The target is an unannotated protein from an Actinomycetes bacterium, and the binder is a nanobody. Each chain is numbered sequentially from its first residue.

Target sequence: MIERIRTQGALGASGYIMMKMNSLVDPEIIDELYAAATAGAKIDLIVRGICCLRPGVPGLSEGIRVRSIVGRFLEHSRIYKFGADPTSAEYLIGSADMMPRNLDRRVEAITPITDPRLCSRLEEILTIELDDDVLAWSLGADGDWSKVPTTRGVDTHATLGQRTRQRSLTS

Starting binder sequence: EVQLVESGGGQVETGGSLRLSCQASGSILRFKIMAWFRQRPGKEREFVATILIEDGITTYGSSVKGRFTISRDNAKSTVYLQMNSLKPEDTAVYYCYALRRGRESWGQGTQVTVSS

The two are predicted to dock like this:
């Protein structure tokens, strides 16, 4: 994880990171995301719960956006994308390693996805969640969440549900 | 608690040089990032320069690249900003910044005034 963040940071303005997760509280990951953004990378974060990172701070995290999608569908999925171009980006899915909390940290098992059809499905999910203007909330530099204004009517849960039904009808 | 103390500000003529210092309360090796920001009159605070402490990689804002250099002295727990070829538009309050484990620390700022 950290090495992939650093790799995108080294690309400067050409670097891109997208992360979908339940919570962002790990101080090491947060530090690396700030460093990558400071180096010029663009970072999009979808965080369902607690986010200890402050986006939109001038000169530090202006390249970081944080959104939350309010809803119940796939709330625990962890999806990671490294690289801006969908045809060459690396996609990963995460699962928590169930270590006891008294060991002070959890180790997340991260699985690279190389099947082009699965990568296309992951890109679709991430694109819809970034485009959502019905369910989405945006985190500001002051730590306050505000509702993303609805202009196009992209609803993550409705859109993903519709595409799933469409695939079933054509299989 | 981290304390950051800037010094080295002052008045200088166009084309002149100044060196800012930021001394941290404790070793700077504990930080991920140290940086300089500035706030020009009537403007929002803007990025000037960063240094990634572990590997020494530096990054500069486009308006200062080639004229300013960020550096560090680990033994003195200090980060520097060498400002050369100064212009009136460099007039600002300059702030030291440090990042550690998701926690941001800011200095109180030092005034730089570049007269034409």
């Amino acid at each position: 994880m950290i090495e992939r963040i650093r790799t995108q940071g080294a690309l400067g303005a050409s670097g891109y990171i997208m992360m979908k997760m339940n919570s962002l509280v790990d101080p090491e990951i947060i530090d690396e995301l700030y460093a990558a953004a400071t180096a010029g990378a663009k970072i999009d974060l979808i965080v369902r719960g607690i986010c200890c990172l402050r986006p939109g701070v001038p000169g530090l995290s202006e390249g970081i956006r944080v959104r939350s999608i309010v809803g119940r569908f796939l709330e625990h999925s962890r999806i990671y994308k490294f690289g801006a171009d969908p045809t060459s980006a690396e996609y990963l899915i995460g699962s928590a390693d169930m270590m006891p909390r008294n060991l002070d940290r959890r180790v997340e098992a991260i699985t690279p996805i190389t099947d082009p059809r699965l990568c296309s499905r992951l890109e679709e999910i991430l694109t819809i969640e970034l485009d959502d203007d019905v369910l989405a909330w945006s985190l500001g530099a002051d730590g306050d969440w505000s509702k993303v204004p609805t202009t196009r009517g992209v609803d993550t849960h409705a859109t993903l549900g519709q595409r799933t039904r469409q695939r079933s009808l054509t299989s | 608690e981290v304390q950051l103390v800037e010094s080295g500000g002052g008045q200088v003529e166009t084309g002149g040089s100044l060196r800012l210092s930021c001394q941290a309360s404790g070793s700077i090796l504990r930080f991920k990032i140290m940086a300089w920001f500035r706030q020009r009159p009537g403007k929002e605070r803007e990025f000037v320069a960063t240094i990634l402490i572990e590997d020494g990689i530096t990054t500069y804002g486009s308006s200062v690249k080639g004229r300013f250099t960020i550096s560090r002295d680990n033994a003195k727990s200090t980060v520097y900003l060498q400002m050369n070829s100064l212009k009136p538009e460099d007039t600002a309050v300059y702030y030291c910044y440090a990042l550690r484990r998701g926690r941001e620390s800011w200095g109180q700022g030092t005034q730089v005034t570049v007269s034409s």

The structures and binding effects described here, plausible as they may be, are all computed predictions, not measurements.

## Candidate 1: Lys32Arg, Glu54Asp, Arg100Lys

Three substitutions arrive together, in CDR1, CDR2 and CDR3 respectively. The starting binder has no dependable modelled placement on the target, so what the old residues touch cannot be read. Does the trio Lys32Arg, Glu54Asp and Arg100Lys give this binder better predicted affinity for the target than the starting sequence has?

Result: Yes, better predicted affinity, and the trio is carried forward as the parent sequence. Binder Arg32 now forms a salt bridge with the target's Glu32 and lies against Asp31 and Ala35, though near the like-charged Arg6. Binder Asp54 pairs with that Arg6, and Lys100 only grazes Asp31. Opposite charges probably help, but the three changes cannot be credited separately.

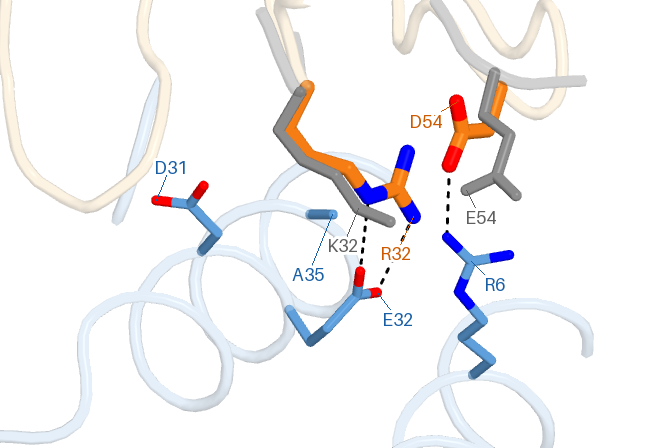
Lys32Arg and Glu54Asp beside target residues Arg6, Asp31, Glu32 and Ala35, with the old side chains gray, the new ones orange and the target's residues blue. Only one of the repeated predictions is pictured each time, with dashes for its possible hydrogen bonds; the text goes by what most predictions agree on, which may be fewer bonds.

## Candidate 2: Leu99Val

Leu99 sits in CDR3, where it rests against the target's Tyr34. With respect to the target, is the Leu99Val variant predicted to bind more tightly than the parent sequence?

Result: No; predicted binding is weaker, and the parent sequence stays. Val99 makes only slight contact with the target's Asp31, Tyr34 and Leu60. Valine is smaller than leucine, so it probably fills the space beside Tyr34 less well.

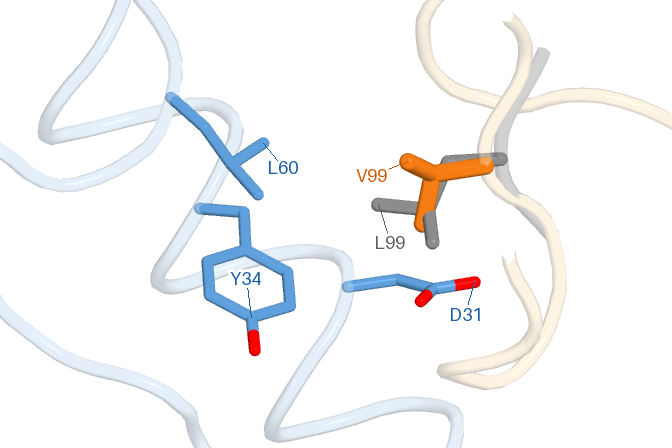
Leu99Val beside target residues Asp31, Tyr34 and Leu60.

## Candidate 3: Arg32Tyr, Tyr97Trp

In the parent, Arg32 of CDR1 holds its salt bridge with the target's Glu32 and contacts Asp31 and Ala35. Tyr97 of CDR3 makes slight contact with the target's Leu60. I'm curious, and would appreciate your insight, about whether Arg32Tyr with Tyr97Trp is predicted to leave the target bound more firmly than the parent sequence does.

Result: No, far less firmly by prediction, so the pair is dropped. The model gives no reliable placement, hence no new contacts to read. Tyrosine lacks the positive charge that pairs with Glu32, a likely handicap, but the Tyr97Trp change may contribute too.

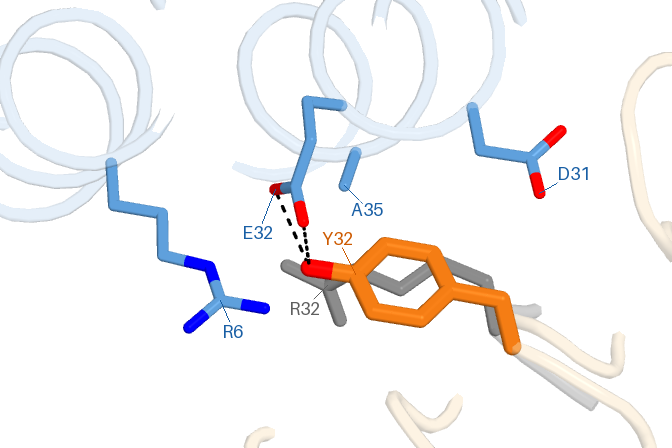
Arg32Tyr beside target residues Arg6, Asp31, Glu32 and Ala35.

## Candidate 4: Arg32Gln

The same CDR1 arginine is now replaced alone, putting its salt bridge with the target's Glu32 and its contacts with Asp31 and Ala35 at stake. Can you please tell me, is the Arg32Gln variant predicted to be better, worse, or the same as the parent sequence for binding the target?

Result: Much worse, by prediction; the parent sequence stands. Again the modelled complex is too uncertain to show contacts. Glutamine is polar but uncharged, so it cannot replace the salt bridge, which is the likeliest reason for the drop.

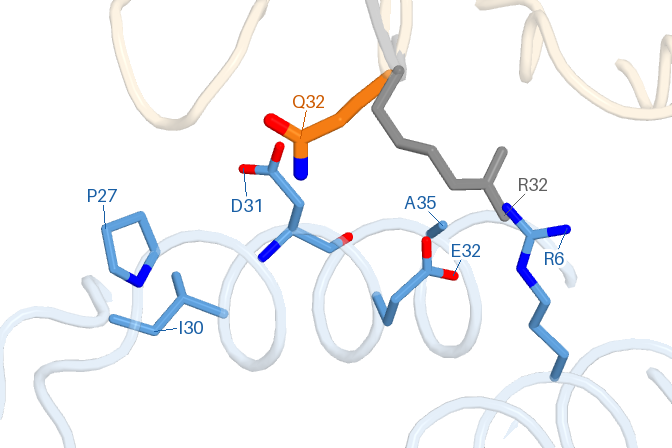
Arg32Gln, laid onto the earlier design's pose, beside target residues Arg6, Pro27, Ile30, Asp31, Glu32 and Ala35.

## Candidate 5: Thr50Tyr

Thr50, in CDR2, lies against the target's Thr38. Would the Thr50Tyr variant be expected to bind the target weaker than the parent sequence, or stronger?

Result: Weaker, most likely, and by a large margin; the substitution is not kept. No trustworthy placement emerges. Tyrosine is far bulkier than threonine, and may simply be too large for this spot.

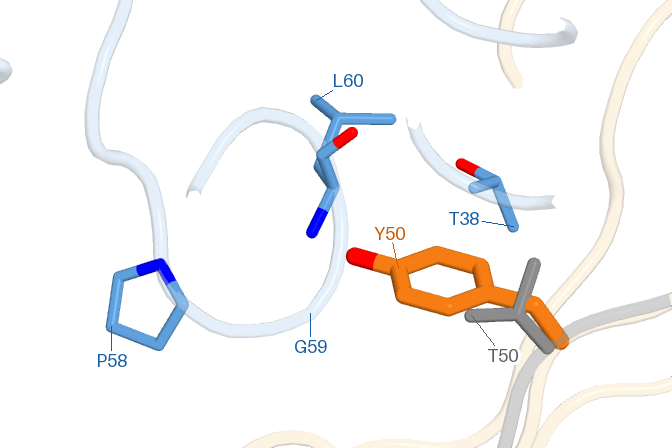
Thr50Tyr beside target residues Thr38, Pro58, Gly59 and Leu60.

## Candidate 6: Arg101Met

Arg101, in CDR3, packs against the target's Pro27 and forms a salt bridge with Glu28, while its backbone hydrogen-bonds to Asp31. What is predicted to happen to binding of the target when the binder carries Arg101Met?

Result: Binding probably stays level, so the parent sequence is retained. Met101 still lies against Pro27 and Glu28, and the backbone hydrogen bond to Asp31 survives. Elsewhere, binder Tyr97 gains contact with Leu60, while Thr50 and Leu52 lose theirs with Thr38. Methionine's greasy contacts perhaps offset the lost salt bridge.

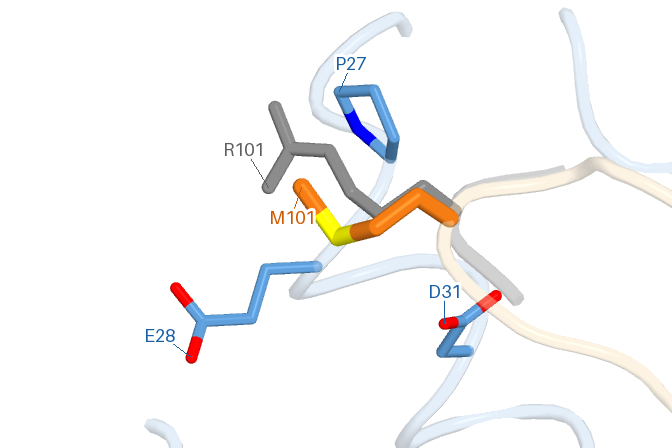
Arg101Met beside target residues Pro27, Glu28 and Asp31.

## Candidate 7: Thr50Tyr, Leu52Phe

Both positions are in CDR2. In the parent, Thr50 touches the target's Thr38, and Leu52 packs against Ala35 and Thr38. Does Thr50Tyr combined with Leu52Phe give this binder better predicted affinity for the target than the parent sequence has?

Result: No, far poorer predicted affinity, and neither change is adopted. The pose is unresolved. Both new side chains are larger, so crowding is a fair guess. Thr50Tyr already fails alone, so this pair says little about Leu52Phe itself.

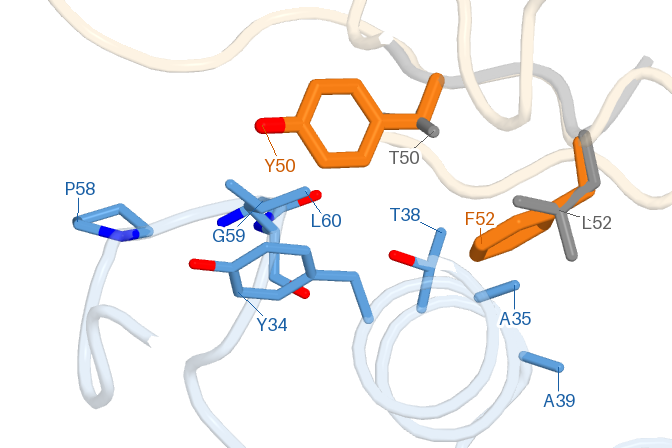
Leu52Phe and Thr50Tyr, laid onto the earlier design's pose, beside target residues Tyr34, Ala35, Thr38, Ala39, Pro58, Gly59 and Leu60.

## Candidate 8: Ile33Phe, Arg101Leu

Ile33 of CDR1 packs against the target's Tyr34 and Ala35. Arg101 of CDR3 has its contact with Pro27, its salt bridge with Glu28 and its backbone hydrogen bond to Asp31. With respect to the target, is the Ile33Phe and Arg101Leu variant predicted to bind more tightly than the parent sequence?

Result: No; predicted binding is much weaker, and the parent sequence remains. No interface can be read with confidence. Arg101Met holds level without the charge, so losing it need not be ruinous; the bulkier Phe33 is a suspect, but the pair does not settle it.

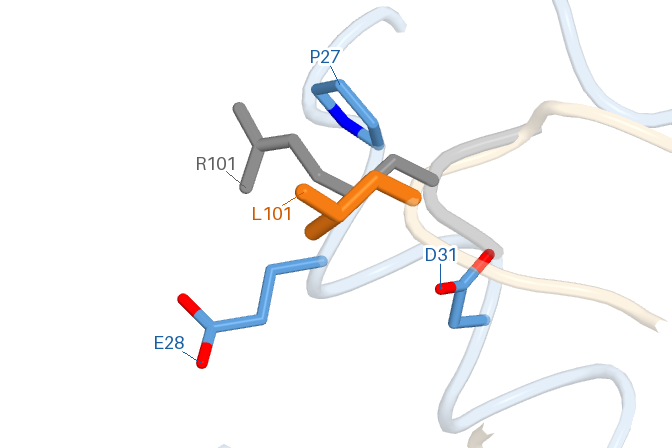
Arg101Leu beside target residues Pro27, Glu28 and Asp31.

## Candidate 9: Ile57Phe, Leu99Ile, Arg101Tyr

Ile57 of CDR2 packs against the target's Ala39. In CDR3, Leu99 rests on Tyr34, and Arg101 engages Pro27, Glu28 and Asp31. I wonder whether Ile57Phe, Leu99Ile and Arg101Tyr together are predicted to leave the target bound more firmly than the parent sequence does.

Result: No, far less firmly by prediction, and all three are discarded. The model finds no secure placement. Three contact positions change shape at once, so the blame cannot be divided among them.

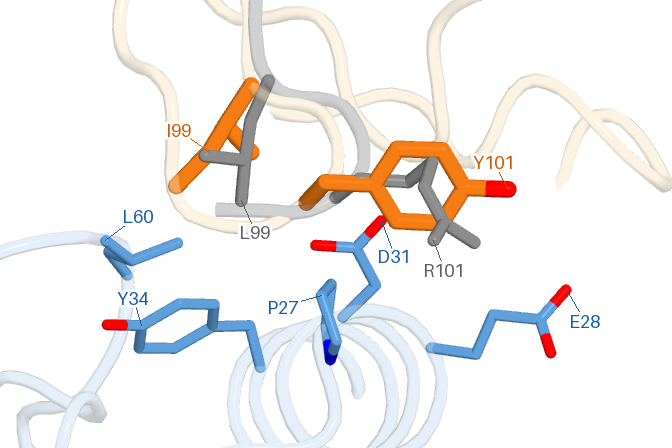
Arg101Tyr and Leu99Ile beside target residues Pro27, Glu28, Asp31, Tyr34 and Leu60.

## Candidate 10: Arg32Lys, Arg101Tyr

The parent's two arginines each hold a salt bridge: Arg32 with the target's Glu32, and Arg101 with Glu28. Can you please tell me, is the Arg32Lys and Arg101Tyr variant predicted to be better, worse, or the same as the parent sequence for binding the target?

Result: Worse, by prediction, so the parent sequence is unchanged. The new contacts cannot be made out. Lysine keeps its positive charge while tyrosine has none, but without either change alone, the cause stays open.

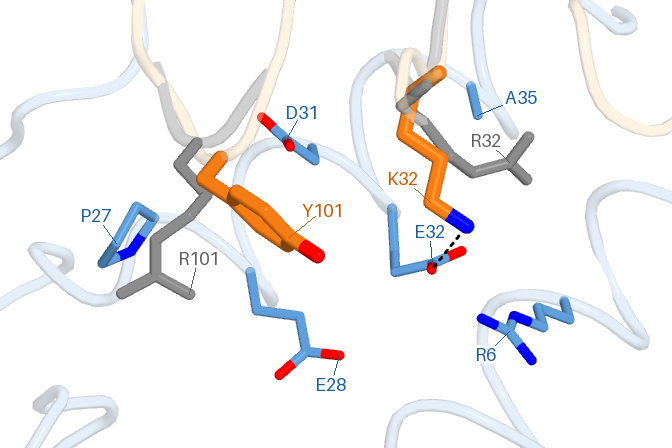
Arg32Lys and Arg101Tyr beside target residues Arg6, Pro27, Glu28, Asp31, Glu32 and Ala35.

## Candidate 11: Gly102Ile

Gly102, in CDR3, has no side chain to offer; its backbone hydrogen-bonds to the target's Asp31. Would the Gly102Ile variant be expected to bind the target weaker than the parent sequence, or stronger?

Result: Stronger, most likely, and Ile102 joins the parent sequence. The backbone hydrogen bond to Asp31 is kept, and the new side chain packs against Pro27 and Ile30. Added greasy contact with a greasy patch is the probable reason.

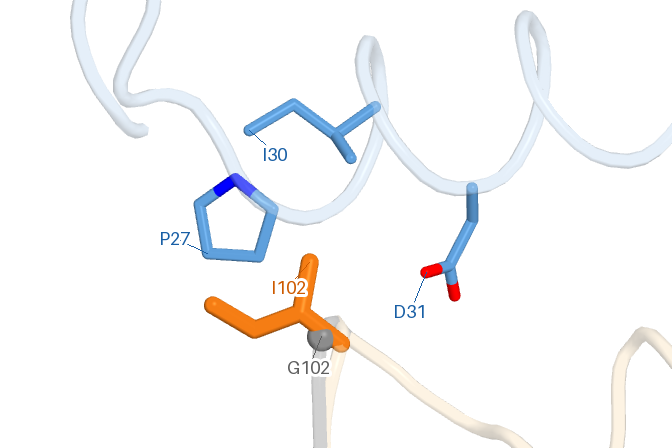
Gly102Ile beside target residues Pro27, Ile30 and Asp31.

## Candidate 12: Phe31Leu, Arg101Leu

Phe31 of CDR1 has no steady contact with the target. Arg101 still has its contact with Pro27, its salt bridge with Glu28 and its backbone hydrogen bond to Asp31. What is predicted to happen to binding of the target when the binder carries Phe31Leu and Arg101Leu?

Result: Binding probably improves, and both substitutions enter the parent sequence. Leu101 packs against Pro27 and Glu28 and keeps the backbone hydrogen bond. Leu31 still has no steady contact, and binder Arg32 loses its touch on Ala35. These contacts do not explain the gain, nor show which change brings it.

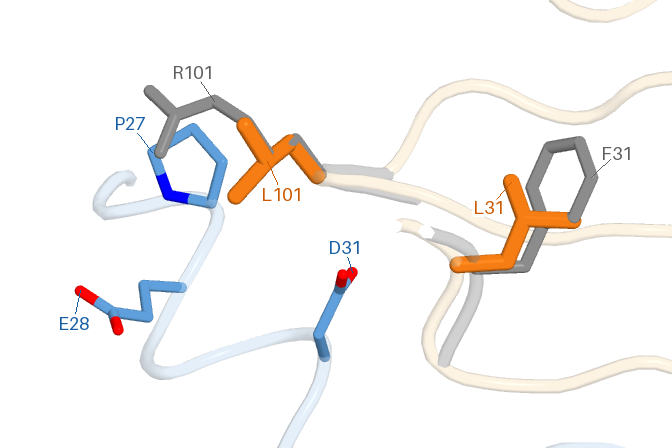
Arg101Leu and Phe31Leu beside target residues Pro27, Glu28 and Asp31.

## Candidate 13: Arg32Lys, Glu104Gly

Arg32 of CDR1 keeps its salt bridge with the target's Glu32 and its contact with Asp31. Glu104 of CDR3 just brushes Leu60. Does Arg32Lys with Glu104Gly give this binder better predicted affinity for the target than the parent sequence has?

Result: No, far poorer predicted affinity; the parent sequence stays. The complex is not modelled reliably. Lysine preserves the charge, so charge alone does not explain the loss, and Glu104Gly may share in it.

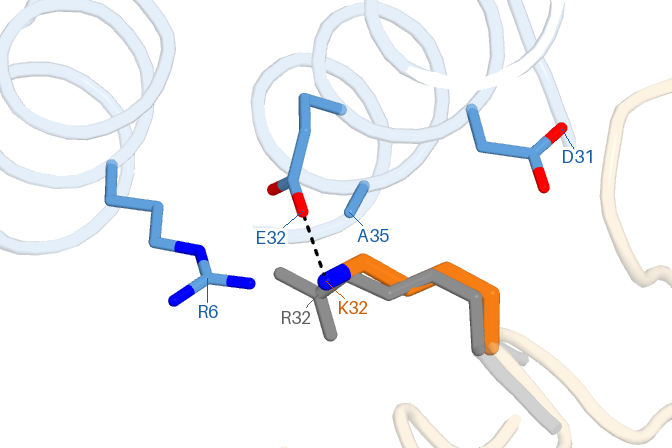
Arg32Lys beside target residues Arg6, Asp31, Glu32 and Ala35.

## Candidate 14: Arg32Lys, Asp54Glu, Leu99Phe

Arg32 pairs with the target's Glu32; Asp54 of CDR2 pairs with Arg6, though close to the like-charged Glu32; Leu99 of CDR3 packs against Tyr34. With respect to the target, is the variant with Arg32Lys, Asp54Glu and Leu99Phe predicted to bind more tightly than the parent sequence?

Result: No; predicted binding is much weaker, and the trio is rejected. No clear pose is available. The charges are conserved, so changes in side-chain size or shape probably matter, but no single substitution can be blamed.

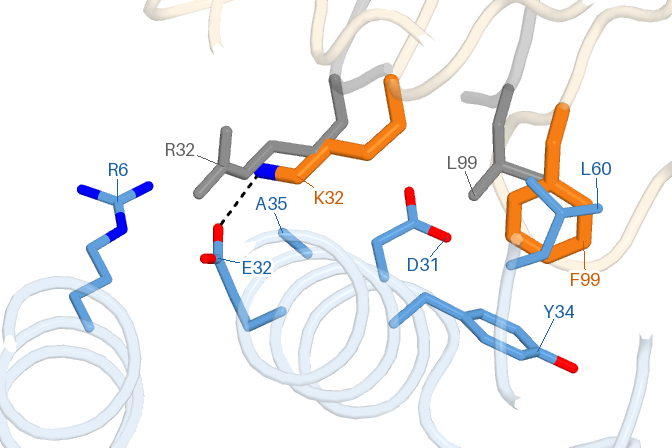
Arg32Lys and Leu99Phe beside target residues Arg6, Asp31, Glu32, Tyr34, Ala35 and Leu60.

## Candidate 15: Leu101Ile

Leu101, in CDR3, packs against the target's Pro27 and Glu28, with its backbone hydrogen-bonded to Asp31. I'm curious whether Leu101Ile is predicted to leave the target bound more firmly than the parent sequence does.

Result: No, far less firmly by prediction, and Leu101 stays. The placement becomes uncertain. Isoleucine is as greasy as leucine and equal in size, but branches closer to the backbone, so shape is the likely difference.

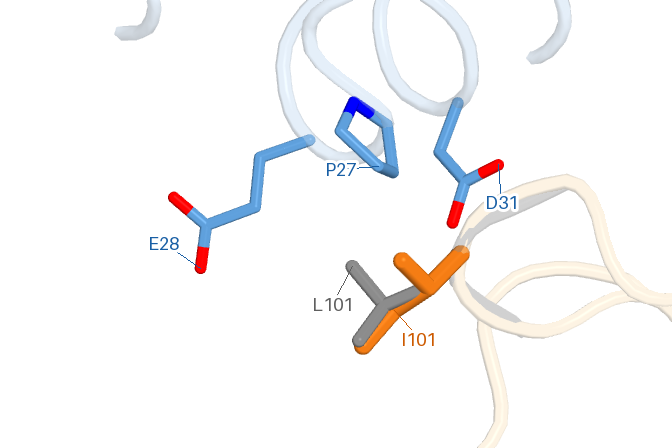
Leu101Ile beside target residues Pro27, Glu28 and Asp31.

## The best design

The overall best is the parent sequence as candidate 12 leaves it, with Leu31, Arg32, Asp54, Lys100, Leu101 and Ile102. It is predicted to bind far better than the start.

Final binder sequence: EVQLVESGGGQVETGGSLRLSCQASGSILRLRIMAWFRQRPGKEREFVATILIDDGITTYGSSVKGRFTISRDNAKSTVYLQMNSLKPEDTAVYYCYALKLIRESWGQGTQVTVSS

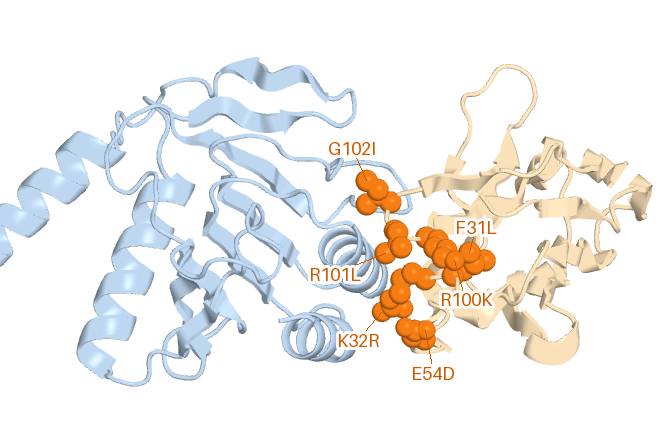
The whole final complex, with the target pale blue, the binder pale orange and the side chains that differ from the start shown as orange spheres.

## What this target wants from a binder

The predictions favor complementary charge at one edge of the interface. Binder position 32 wants arginine, facing the target's Glu32: tyrosine and glutamine do badly there, and lysine appears only in losing combinations. Position 54 suits aspartate, facing Arg6; glutamate is doubtful, tested only alongside other changes.

CDR3 wants well-shaped greasy side chains. Leucine is favored at 99, against Tyr34, since valine is weaker alone, while isoleucine and phenylalanine fail only in company. At 101, against Pro27 and Glu28, arginine and methionine are about equal, leucine sits in the best design, and isoleucine is poor. Isoleucine at 102 adds useful contact with Pro27 and Ile30. The backbone hydrogen bonds from 101 and 102 to Asp31 are worth preserving.

In CDR2, small Thr50 should not become tyrosine. Leu52 against Ala35, Ile57 against Ala39, and Ile33 of CDR1 against Tyr34 and Ala35 are best left alone, though their phenylalanine versions are never tested singly. The final model also has Phe47 packing on Gly59 and the Thr59 side chain hydrogen-bonding to the backbone of Thr38, two contacts no candidate tests. Above all, avoid bulky aromatics at Thr50 and uncharged replacements for Arg32.